Engineer: The target is a WGR domain-containing protein, or possibly one domain of it, from a Rickettsiales endosymbiont of Trichoplax sp. H2. Its site spans several strands and the loops beside them.

Target sequence: MNIKNQLPAIESIKWKRYKFESENRYYVIILQQNLFHEWSIIKYYGGKFNKLGNMKIEICDSYEDAQNKIEKLQNKRKSRKYILKNTKKGKLGINFEKTNLFTGNMV

Starting 70-residue minibinder: QLSYIERVLAILFRAVENDDYEGGYKRAAKIFEEMSDSELKELKKIFRSGNEYNAKEVKKLLNISDIELQ

Co-folded model of the target and the binder:
């Protein structure tokens, strides 16, 4: 089996993190490729005054599919009185392709 | 005690919690490389399941993972 050796390229410059907060809660949306290089959305949310929360992973059919789903998630958060506090973009592939984890595939 | 799949999930959760995408991804990739084909197929299924991961249980995994990685 060659699952590890046949993965598509990592496009880390397209990765994004959105951090939303309301009065008592937080909601983090992460657009990135998973370990299989599939486009995915990671949602991490919970109560603001403790570190306990929940995480949900959704696989997307493409980058465009993921972008459309992110837009809907952002609109829902805004309609529910969340405020976008922070956005962070992925770095160029230097951090994935040239780090000390070279024995792994393109992480 | 922790399966490779549990370790990967715990590492990814920590990476999200700590805003450490590079470190978490690198760490998970190391374990990913050690996984068998059957474990990889199961991990892919978990990623596609849409399941919600409870922070209480994931937090327990993170604590155990830290001890084992010393």
């Amino acid at each position: 089996m060659n699952i590890k050796n046949q993965l598509p390229a990592i496009e880390s410059i397209k990765w994004k993190r959105y951090k939303f907060e309301s009065e008592n809660r937080y909601y983090v949306i992460i657009l990135q490729q998973n370990l299989f290089h599939e486009w995915s959305i990671i949602k991490y949310y919970g109560g603001k005054f403790n570190k306990l929360g929940n995480m949900k992973i959704e696989i997307c059919d493409s980058y465009e599919d993921a972008q459309n789903k992110i837009e809907k998630l952002q609109n829902k958060r805004k309609s529910r009185k969340y405020i976008l506090k922070n956005t962070k973009k992925g770095k160029l592939g230097i951090n994935f392709e040239k780090t000390n984890l070279f024995t792994g595939n393109m992480v | 005690q922790l399966s490779y799949i549990e370790r990967v999930l715990a590492i990814l959760f920590r990476a999200v919690e700590n805003d450490d995408y590079e470190g978490g991804y690198k760490r998970a990739a190391k374990i990913f490389e050690e996984m068998s084909d059957s474990e990889l197929k199961e991990l892919k299924k978990i990623f596609r399941s849409g399941n919600e991961y409870n922070a209480k249980e994931v937090k327990k995994l993170l604590n155990i993972s830290d001890i084992e990685l010393q």

How do they meet?

Analyst: The binder's second and third helices gather around a hydrophobic target loop carrying Leu35 and Phe36, while its first helix lies against the strands at target Tyr44 and Met55. All structures and outcomes here are predictions, with no affinity measurements behind them. Each mutant is built on and compared with the baseline, the best design so far.

Engineer: What happens with E17G and L43H?

Analyst: The pair is predicted to be very harmful. Binder Glu17, in helix 1, only grazes the target, while Leu43, in helix 3, rests on target Phe36. The mutant cannot be placed reliably. Glycine may loosen its helix, or histidine may be too polar for Phe36.

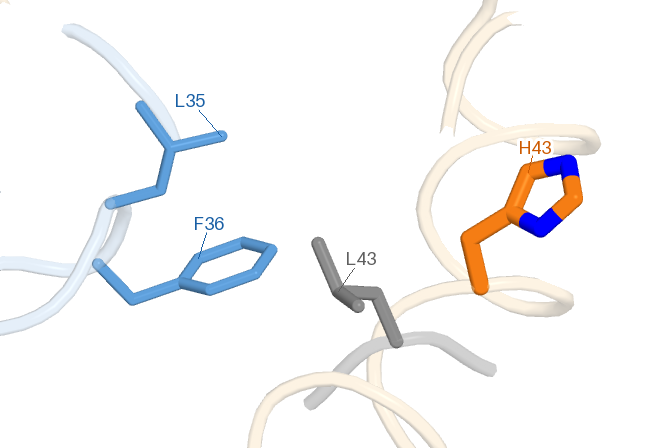
L43H beside target Leu35 and Phe36, with the old side chain gray, the new one orange and target residues blue. These views use one predicted model apiece and draw its polar contacts as dashes; the text follows the consensus of the predictions, so the two can differ.

Engineer: And L40Y?

Analyst: It is predicted to weaken binding greatly. Binder Leu40, in helix 3, fits against target Lys4 and Phe36, and with tyrosine no dependable complex emerges. The larger ring may not fit.

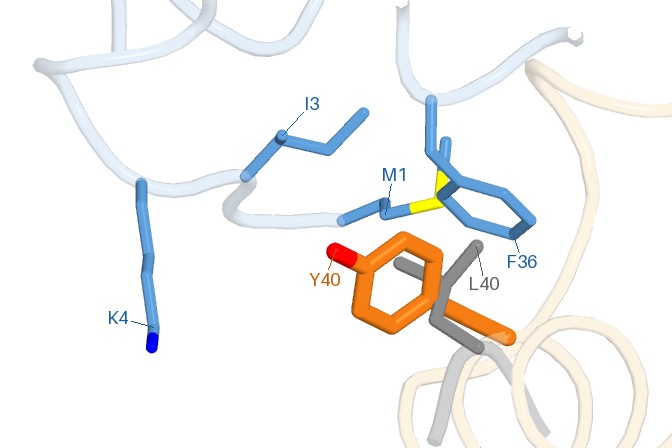
L40Y with target Met1, Ile3, Lys4 and Phe36.

Engineer: How about E34Q, D37L and N51W?

Analyst: This mutant is expected to be a weaker binder. The binder's Trp51, in a loop, turns a glancing contact into a backbone hydrogen bond with target Ile57, and its Leu37 remains peripheral. Its Gln34 no longer brushes target Lys4, and its Glu33 loses a backbone hydrogen bond there. These contacts don't single out a cause.

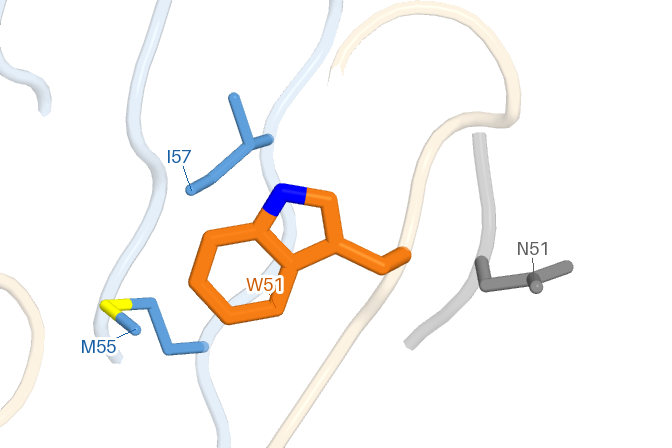
N51W with target Met55 and Ile57.

Engineer: What does F32E do?

Analyst: It is predicted to be harmful. This helix 2 position trades packing against target Leu35 and Phe36 for a salt bridge to Lys4, and binder Tyr25 loses contact with target Asn34 and Phe96. The charge pair probably cannot replace the hydrophobic cover.

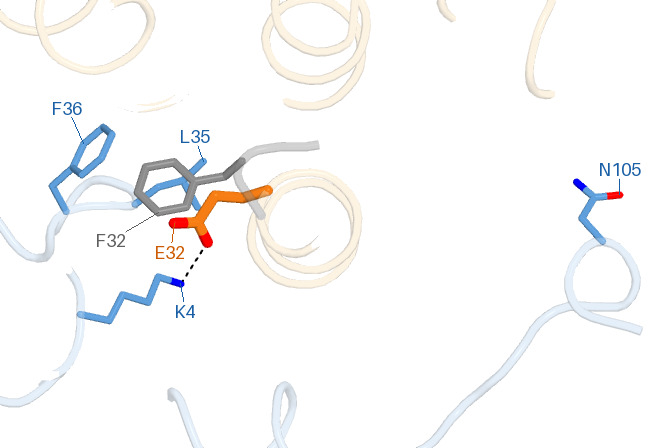
F32E with target Lys4, Leu35 and Phe36.

Engineer: E17D with M35Y?

Analyst: Together they are predicted to weaken binding sharply. In the baseline, binder Glu17 skims target Tyr44 and Lys51, and the loop backbone at binder Met35 hydrogen-bonds to target Lys4. The mutant's placement is uncertain, leaving the cause open.

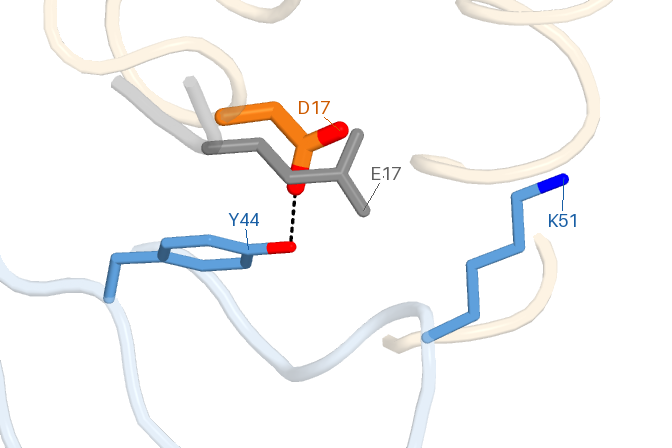
E17D with target Tyr44 and Lys51.

Engineer: What about F13L, D19Y and M35Y?

Analyst: That combination is predicted to be very harmful. Binder Phe13 normally leans on target Met55, and binder Asp19 forms a salt bridge with target Lys88. Leucine is smaller and tyrosine uncharged, but without a trustworthy complex, M35Y is just as suspect.

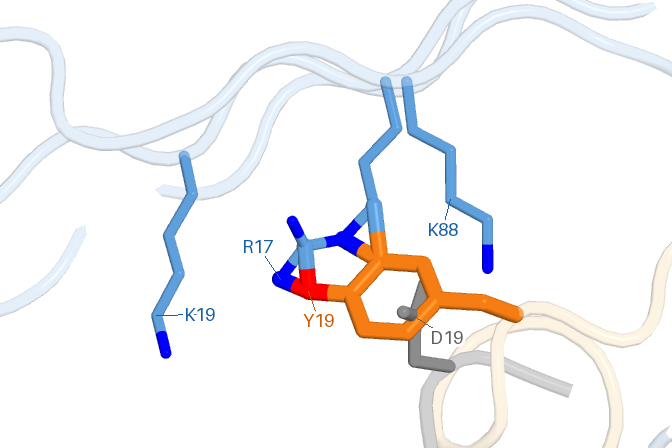
D19Y with target Arg17, Lys19 and Lys88.

Engineer: And Y21D, Y25L and K44F?

Analyst: The mutant is expected to be a much weaker binder. In the baseline, binder Tyr21 hydrogen-bonds to target Arg17, binder Tyr25 nestles among target Trp15, Asn34, Leu35 and Phe96, and binder Lys44 lies on target Phe36. No reliable arrangement replaces this. Stripping both rings from helix 2 plausibly contributes.

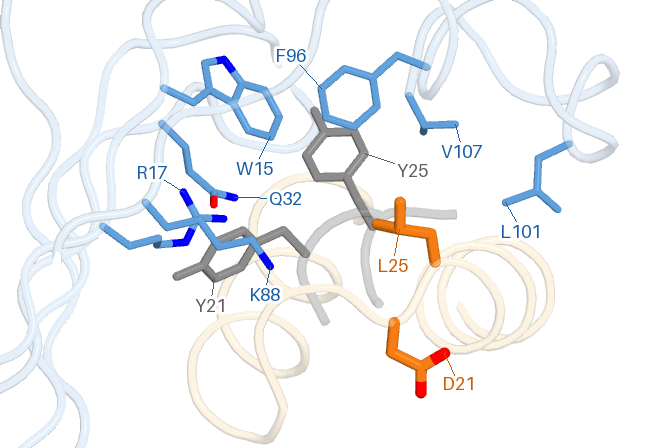
Y25L and Y21D laid onto the baseline's pose, near target Trp15, Arg17 and Phe96.

Engineer: How do R27K, K30L and Y53M fare?

Analyst: They are predicted to be harmless, with no gain. Binder position 27 still has no lasting contact, Leu30 newly reaches target Met106, and binder Met53 keeps its backbone hydrogen bond to target Met55 while adding packing there and at Ile57. The baseline stays.

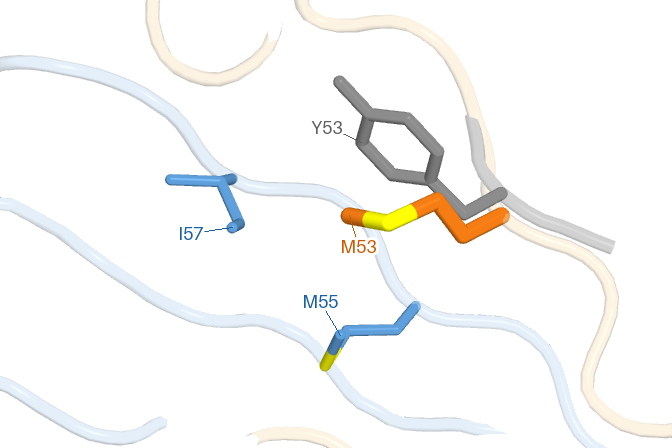
Y53M with target Met55 and Ile57.

Engineer: What about D37P?

Analyst: It is predicted to leave binding about the same. Proline, often tolerated near a helix's start, drops a faint contact with target Met1. Binder Glu33 and Leu40 also let go of target Lys4, suggesting those contacts are dispensable. The mutation is not kept.

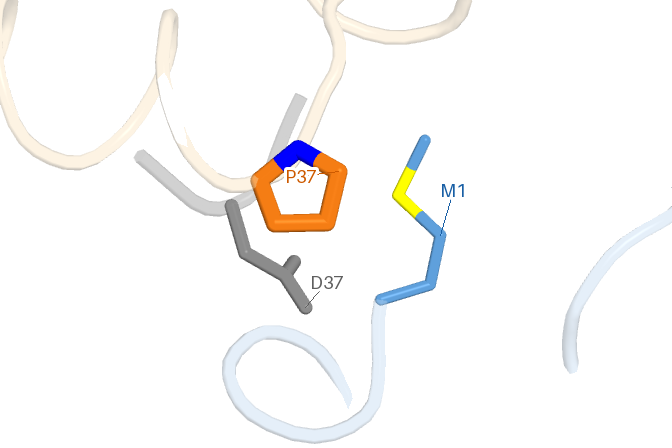
D37P with target Met1.

Engineer: And E17V?

Analyst: This is predicted to strengthen binding. Where glutamate only brushes target Tyr44, valine settles against it, and a compact hydrophobic group probably suits that ring. Glycine and aspartate offer little such surface, though neither appears alone. E17V joins the baseline.

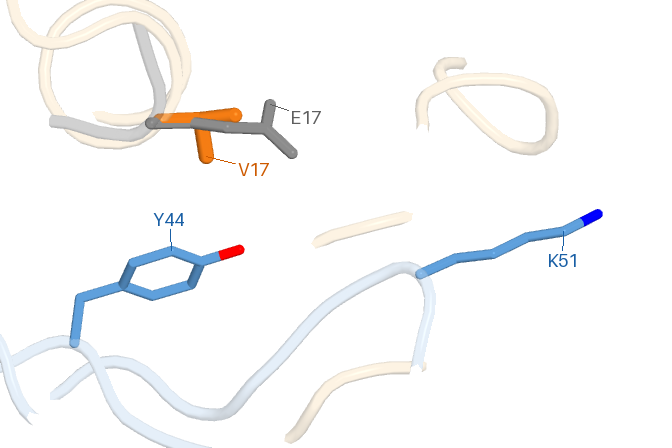
E17V with target Tyr44 and Lys51.

Engineer: What do Y25F and K44R do?

Analyst: The pair is predicted to be helpful. Without its hydroxyl, binder Phe25 gives up a hydrogen bond to the backbone of target Asn34, but keeps its packing and adds target Ile10. Binder Arg44 still lies on target Phe36 and gains a salt bridge to Glu38. Either could explain the gain, and both carry forward.

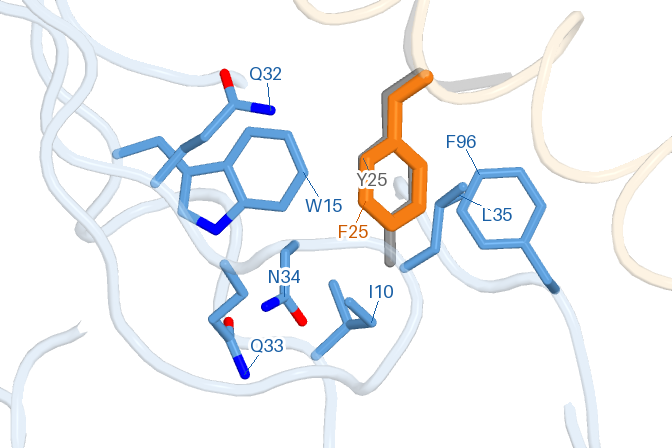
Y25F with target Ile10, Trp15, Asn34, Leu35 and Phe96.

Engineer: K26R with N54K?

Analyst: These are predicted to be harmless, and the baseline stands. Binder position 26 swaps target Phe96 for Thr99, binder position 54 stays marginal, and binder Tyr21 loses its hydrogen bond to target Arg17.

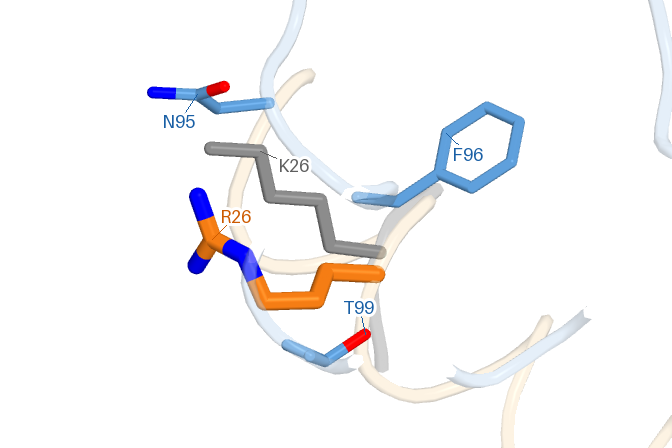
K26R with target Asn95, Phe96 and Thr99.

Engineer: How about F47L?

Analyst: It is expected to be an equally good binder, roughly, and is not adopted. In helix 3, leucine retains target Asn34 and Phe36 but loses Leu35, while binder Phe32 and Glu33 pick up target Phe102. A smaller hydrophobic side chain seems adequate.

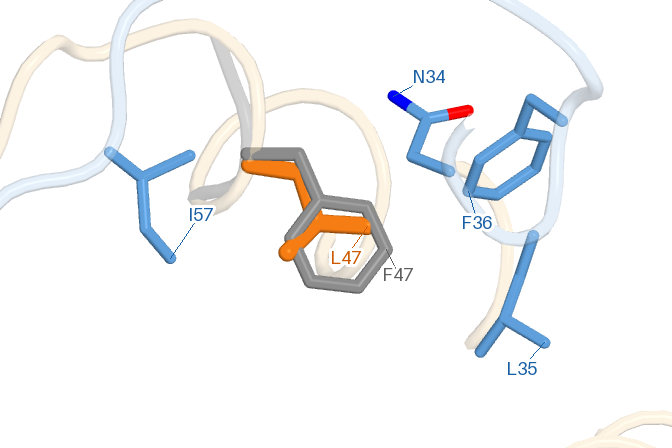
F47L with target Asn34, Leu35, Phe36 and Ile57.

Engineer: And F13I with R44I?

Analyst: They are predicted to weaken binding greatly. Binder Ile13 keeps target Met55 but no longer reaches Ile57. Binder Ile44 keeps target Phe36 and adds Ile3, but cannot form the salt bridge to Glu38. Lost reach, lost charge or both may be responsible.

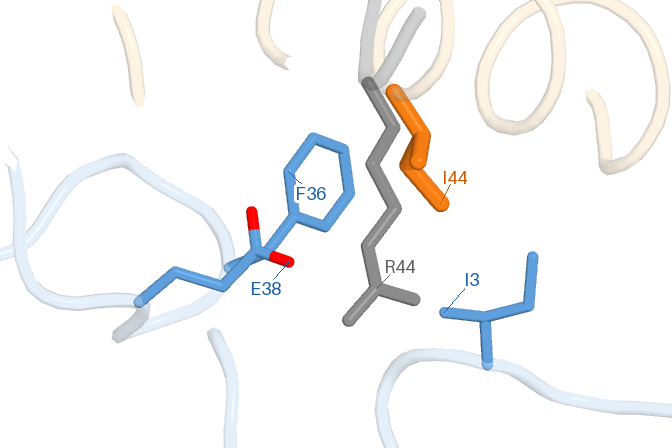
R44I with target Ile3, Phe36 and Glu38.

Engineer: What about K26I, A29K and Y53W?

Analyst: This mutant is expected to be a stronger binder. Binder Ala29 hardly reaches target Leu35, whereas lysine lies along it and hydrogen-bonds to its backbone and to target His37. Binder Trp53 adds packing against target Met55 and Ile57, while binder Ile26 eases away from target Phe96. Lys29 is a plausible contributor, since Y53M adds similar packing in a neutral mutant, but nothing isolates it. All three enter the baseline.

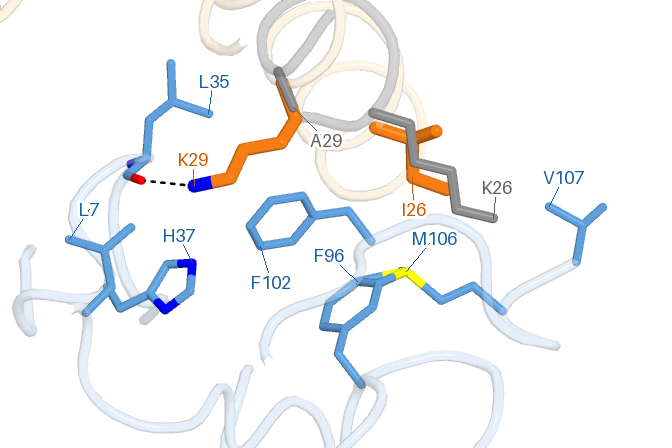
A29K and K26I with target Leu35, His37, Phe96 and Met106.

Engineer: And F47R?

Analyst: It is predicted to be harmful. Arginine keeps target Phe36 and gains Ile59 and a salt bridge to Glu38, but leaves Asn34, Leu35 and Ile57. Binder Arg44 loses its own bridge to that glutamate, so the mutation seems to sacrifice packing merely to relocate a charge pair.

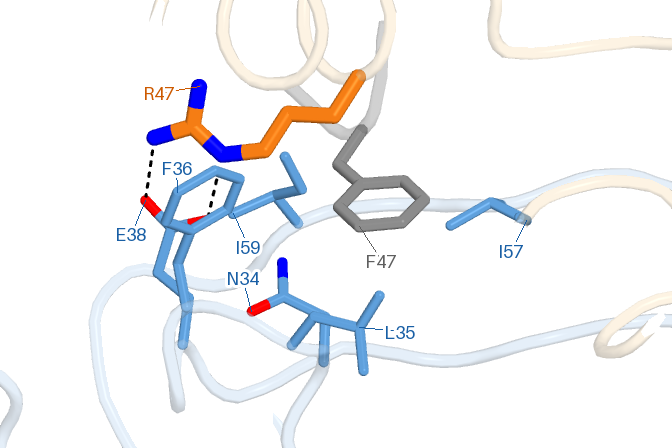
F47R with target Leu35, Phe36, Glu38, Ile57 and Ile59.

Engineer: Which design comes out best overall?

Analyst: The one carrying E17V, Y25F, K26I, A29K, K44R and Y53W. It is expected to be a much stronger binder than the start, and its interface is modelled with confidence.

Final sequence: QLSYIERVLAILFRAVVNDDYEGGFIRAKKIFEEMSDSELKELRKIFRSGNEWNAKEVKKLLNISDIELQ

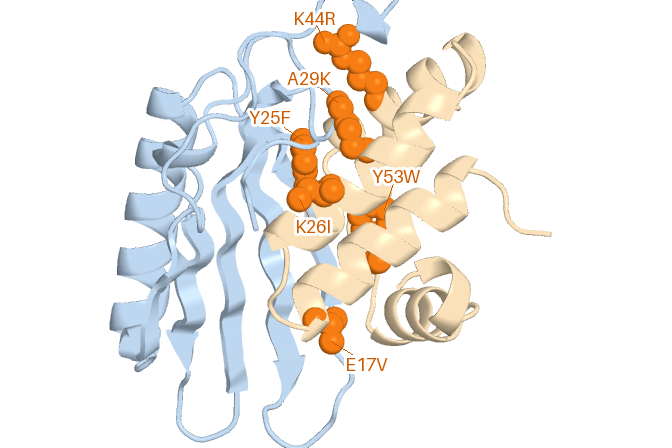
The whole final complex, with the target pale blue, the binder pale orange and side chains that differ from the start as orange spheres.

Engineer: What does this target want from a binder?

Analyst: The predictions favor hydrophobic cover for target Leu35 and Phe36, supplied by binder Phe25, Phe32, Leu40, Leu43 and either phenylalanine or leucine at 47. Along the strands, they favor binder Val17 against target Tyr44, with binder Phe13 and Trp53 against target Met55 and Ile57. Long, positively charged side chains appear useful where they both pack and reach a polar partner, as binder Lys29 does with target His37 and binder Arg44 with target Glu38. Among the gains, only Val17's is isolated.

The predictions argue against tyrosine at binder position 40, and against trading hydrophobic packing for a salt bridge at 32 or 47. Shrinking binder Phe13, putting tyrosine at 35 or removing the charge at 44 also looks risky, though that evidence comes only from combined mutations.